Engineer: The target is a DUF469 domain-containing protein from Gammaproteobacteria: MTTNRSKRLRKKLYVGEFQVLGFAFSCKVNADDDTQYDVLLDSFIDFIESRNLVMGGGANHESFDGFVVAEGRYDSATDEDRAAVEKWLNEHAICSQVQVEALVDINHGE

The starting binder is a nanobody, numbered sequentially along its chain: EVQLLESGGGEVQPGGSLRLSCAASGFYFEVMNMSWYRQAPGKQREWVSIISWNGRTNYAESVKGRFTISRDNAKNTLYLQMSSLRAEDTAVYYCARVVLFLSSGGNEKLVNYWGQGTLVTVKP

How does it sit?

Analyst: Every structure and outcome here is a computed prediction, with no assay behind it. The binder's CDR3 loop pairs with a target strand, V99 and F101 making backbone hydrogen bonds to target G57, and F101 also to A59. Binder L100 reaches the target helix at L41 and I45. In CDR1, N33 hydrogen-bonds to the target's G57 backbone, while Y28, V31 and M32 meet hydrophobic surface.

Engineer: The first trial swaps one of those paired residues, F101S. Where does it stand?

Analyst: Level with the start in predicted binding, so the start remains the running best. Serine keeps both bonds to target G57 and A59, presumably because they need only its backbone.

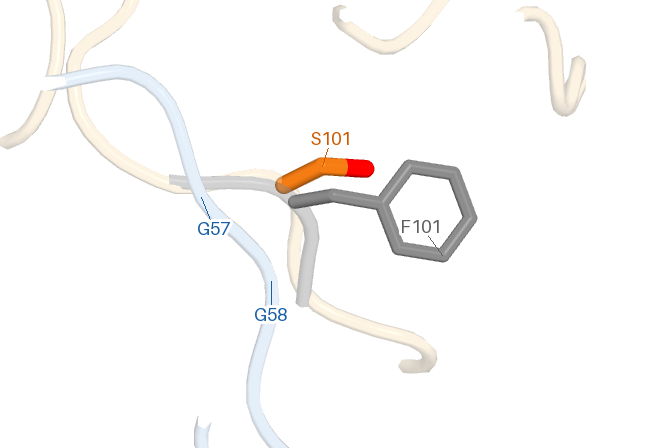
F101S is shown with the old side chain gray, the new one orange, and target G57 and G58 blue. Throughout, dashed lines are the polar contacts of just the one model drawn; only those that persist from model to model count as bonds in the text.

Engineer: Do N54S and R97Y hold the target more firmly? N54 in CDR2 has no steady contact, and R97 in CDR3 grazes target V54.

Analyst: No, less firmly, by prediction. The variant has no reliable pose, and the old contacts don't explain the loss.

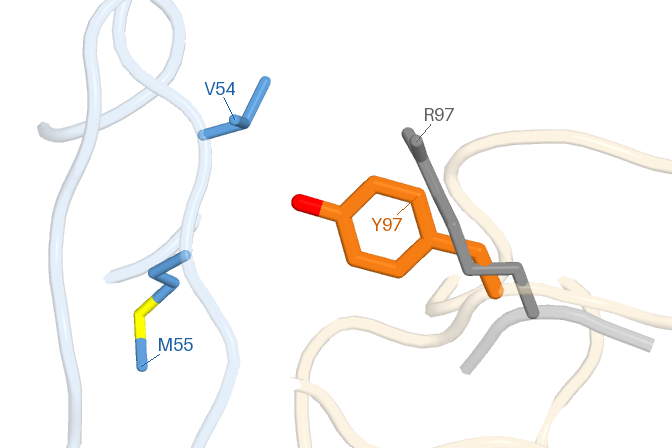
R97Y is shown near target V54 and M55.

Engineer: N112 in CDR3 also brushes target V54. Does N112P affect binding?

Analyst: It isn't predicted to. The pose is uncertain, though, and the swap isn't kept.

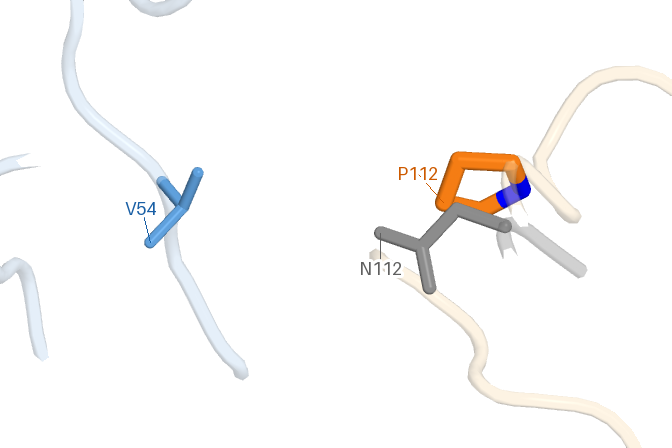
N112P is shown beside target V54.

Engineer: Do V31M and N33T leave binding intact? V31 rests on target F67, and N33 bonds to target G57.

Analyst: No, they impair predicted binding, and no dependable pose emerges. Threonine may not reach the backbone as asparagine does, but either swap could be responsible.

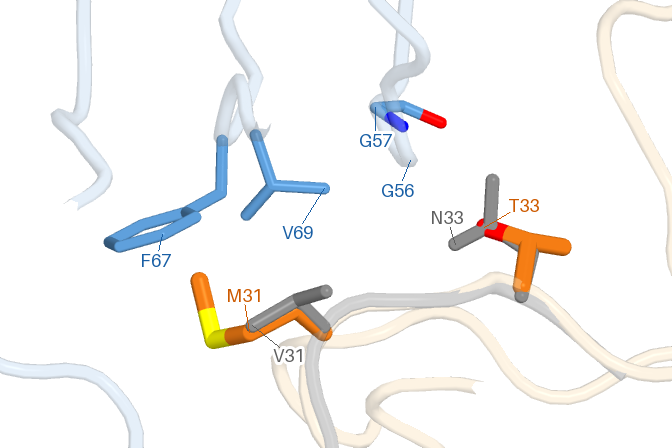
V31M and N33T are laid onto the earlier pose, with target G56, G57, F67 and V69.

Engineer: Where does Y28P with W53F stand? Y28 touches target V20 and I106, and W53 in CDR2 lies against target G57.

Analyst: Ahead in predicted binding, making it the running best. P28 touches target V69 and I106, and F53 covers target G56 and G57, although binder L100 loses target I45. Proline may stiffen CDR1, or the smaller ring may fit the flat glycine stretch better; their effects can't be separated.

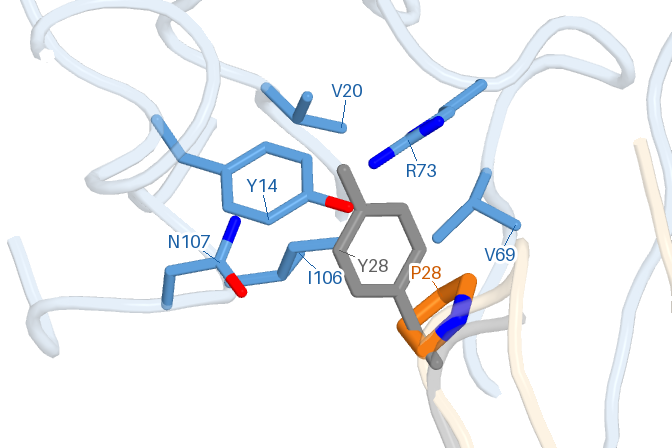
Y28P is shown with target V20, V69 and I106.

Engineer: Is the hold firmer with G26Q and V31K in CDR1? G26 skims target R73, and V31 now touches target F67 and V69.

Analyst: No, it is modelled as less firm. Q26 gains a hydrogen bond to target R73, but K31 keeps only target F67. A charged residue on that hydrophobic patch probably costs more than the bond returns.

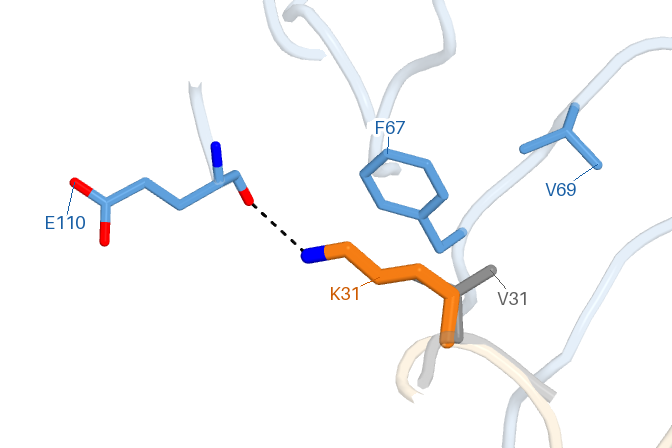
V31K is shown with target F67, V69 and E110.

Engineer: Tell me whether N33L alone affects binding, given N33's bond to target G57.

Analyst: It seems to: predicted binding weakens sharply, with no trustworthy pose. Leucine is about asparagine's size but its side chain cannot hydrogen-bond, which suggests the amide matters.

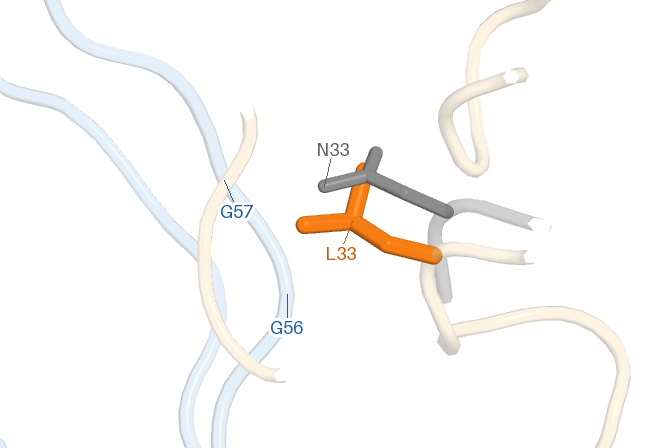
N33L is shown beside target G56 and G57.

Engineer: Does N33T with L100A leave binding intact? N33 makes that same bond, and L100 touches target L41, G57 and G58.

Analyst: No, computed binding suffers, and the placement is unclear. Alanine would offer less hydrophobic surface, and threonine may forfeit the bond.

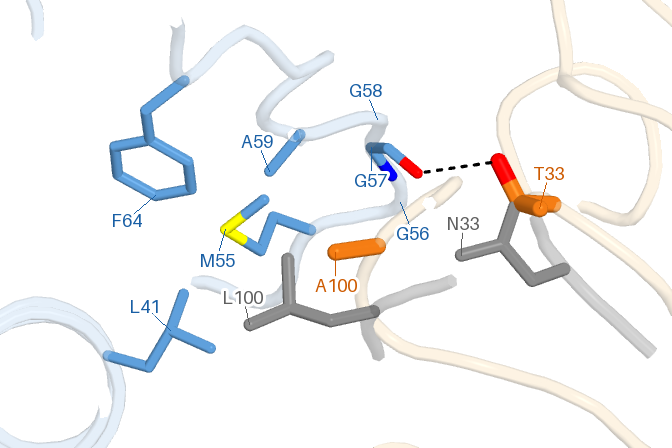
L100A and N33T are shown with target L41, G57 and G58.

Engineer: Where do V31N and L100N leave it? V31 sits on target F67 and V69, and L100 between target L41 and the glycines.

Analyst: Far behind the running best, by prediction. No pose is convincing, but both swaps would put polar amides against hydrophobic surface, a likely penalty.

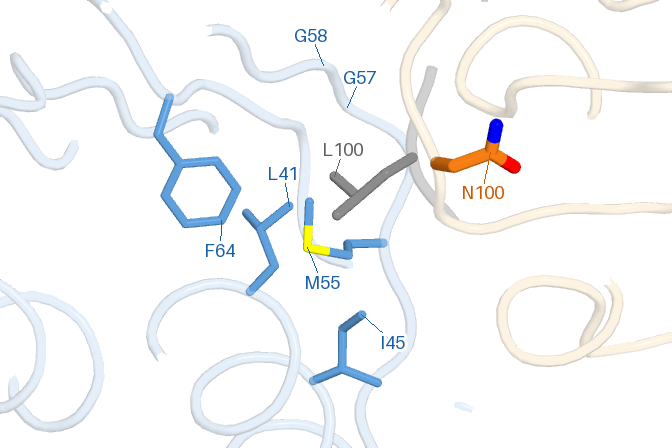
L100N is laid onto the earlier pose, with target L41, I45, M55 and F64.

Engineer: Do G26D and L110I give a firmer hold? G26 only grazes target R73, as L110 in CDR3 does target I45.

Analyst: No, it is expected to be about as firm, so neither is kept. D26 forms a salt bridge with target R73, while I110 has no steady contact and binder L100 loses target G58. The bridge may be worth little, or the losses may cancel it.

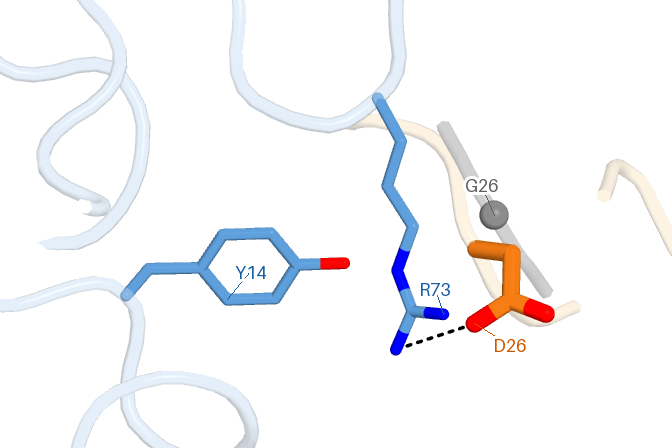
G26D is shown with target Y14 and R73.

Engineer: Tell me whether L110W, at that same light contact with target I45, affects binding.

Analyst: It seems to: predicted binding improves, and this becomes the running best. W110 lies across target L41, D42 and I45, though binder L100 loses target G57 and G58. The broad indole probably covers helix surface that leucine could hardly reach.

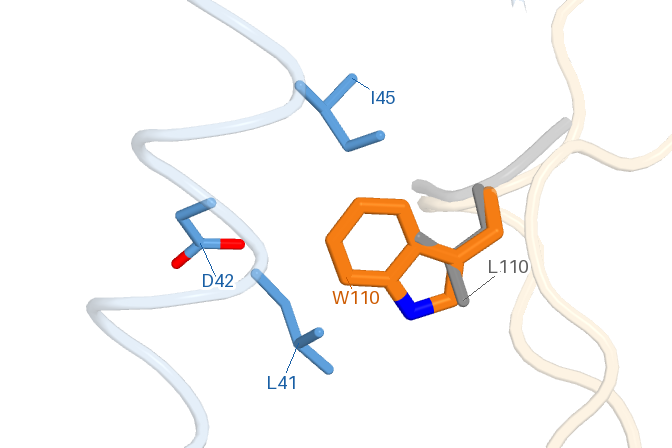
L110W is shown with target L41, D42 and I45.

Engineer: Does binding survive R97P with L100F? R97 brushes target V54, and L100 now touches just target L41.

Analyst: No, modelled binding is badly impaired. F100 adds target M55, G57 and F64, but P97 has no steady contact, and CDR1 loses contacts with target I106 and G56. Proline may distort the base of CDR3, or the bulkier ring may shift the binder.

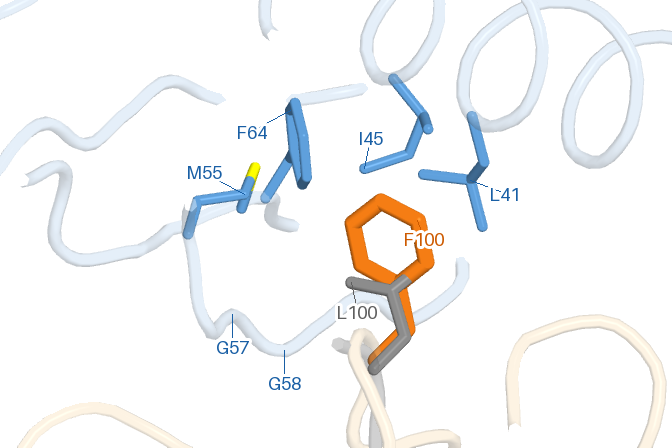
L100F is shown with target L41, M55, G57 and F64.

Engineer: Where does F101T with W110I stand? F101 pairs with the backbone of target G57, and W110 covers the target helix.

Analyst: Far behind in predicted binding, with no settled pose. Since position 101 tolerates serine, losing the indole is the likelier cause, though this trial doesn't isolate it.

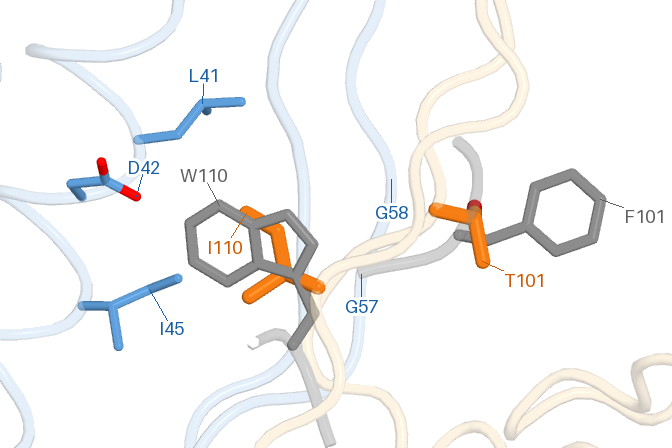
F101T and W110I are shown with target L41, D42, I45, G57 and G58.

Engineer: E30 in CDR1 lightly touches target I106 and N107. Does E30S bind more firmly?

Analyst: No, about as firmly by prediction, and it isn't kept. S30 still skims target I106, so this position looks peripheral.

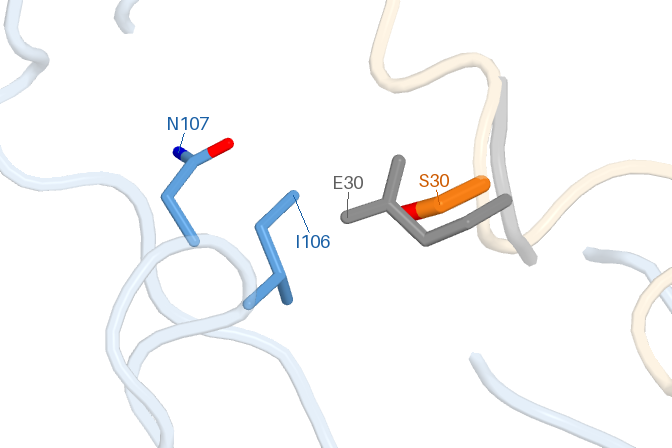
E30S is shown with target I106 and N107.

Engineer: Do F53H and L102W affect binding? F53 rests on target G57, and L102 in CDR3 on target A59.

Analyst: They seem to: computed binding weakens. H53 keeps target G57, W102 moves to target Y37 and L41, and binder L100 gains target F64. Those contacts don't explain the decline, though histidine's polarity might contribute.

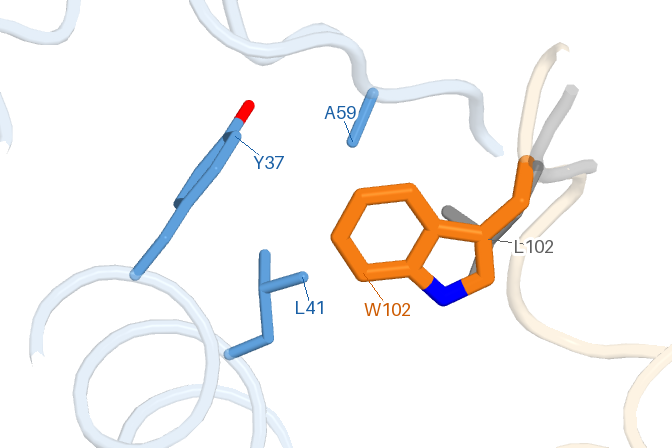
L102W is shown with target Y37, L41 and A59.

Engineer: Do M32A and N33S leave binding intact? M32 lies against target M55 and G56, beside N33's bond to target G57.

Analyst: No, they are predicted to impair it. A32 loses steady contact, S33 merely brushes the target glycines, and binder L102 leaves target A59. Binder F53 gains target G66 and F67, and binder R56 forms a salt bridge with target D65, but these apparently can't replace the grip on the strand.

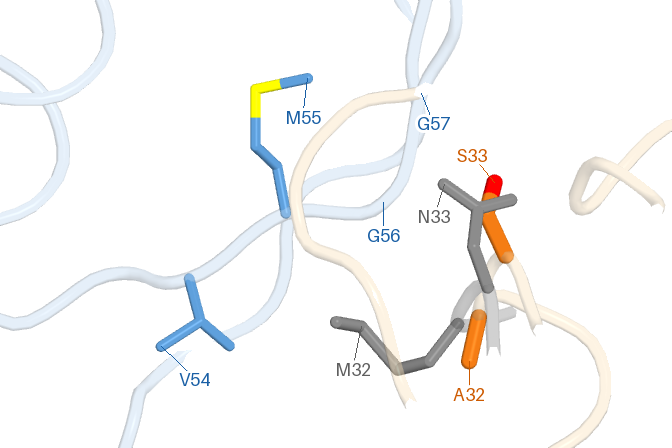
M32A and N33S are shown with target V54, M55, G56 and G57.

Engineer: Where does F53M with V99R stand? F53 touches target G57, while V99 touches target I45 and M55 and pairs with the G57 backbone.

Analyst: Far ahead in predicted binding, so it becomes the running best. M53 meets target G56 and F67. R99 gives up the backbone bond and target M55, but keeps target I45 and forms a salt bridge with target E49. Binder M32 loses target G56, but V31 gains a backbone bond to it, and N33 settles against both it and target G57. Arginine's long stem and charged tip probably suit that helix face, and flexible methionine may let CDR1 sit closer. Neither swap can take the credit alone.

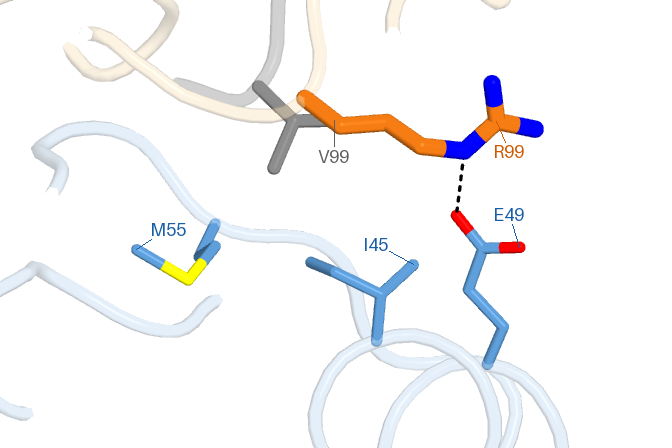
V99R is shown with target I45, E49 and M55.

Engineer: Which design is best overall?

Analyst: That one, carrying Y28P, W53M, V99R and L110W. Its interface is confidently modelled, and it is predicted to bind far better than the start: EVQLLESGGGEVQPGGSLRLSCAASGFPFEVMNMSWYRQAPGKQREWVSIISMNGRTNYAESVKGRFTISRDNAKNTLYLQMSSLRAEDTAVYYCARVRLFLSSGGNEKWVNYWGQGTLVTVKP

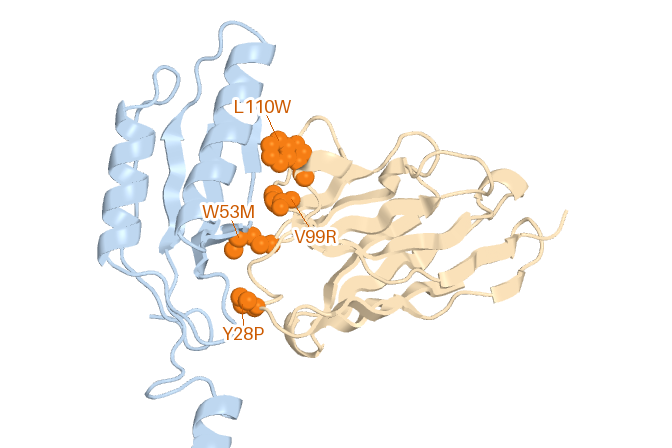
The final complex shows the target pale blue, the binder pale orange, and side chains differing from the start as orange spheres.

Engineer: What does this target want from a binder?

Analyst: The predictions favor hydrogen bonds to its glycine-rich strand, from binder N33's amide and the backbone at 31 and 101. Around them, they favor moderately sized hydrophobic side chains: binder V31, M32, M53, L100 and L102, with P28 at the edge. Against the target helix, they favor a broad aromatic at binder 110 and a long positive residue at 99. In the final model, binder R97 and K109 also form salt bridges with target E71 and D42, respectively.

They disfavor replacing binder N33, putting polar residues at 31 or 100, and shrinking 32, 100 or 110. Extra bulk at 100 or 102 and swaps at 97 also appear only in variants predicted to bind worse. Of these preferences, only N33 and W110 rest on single swaps; the others come from paired swaps and are less certain.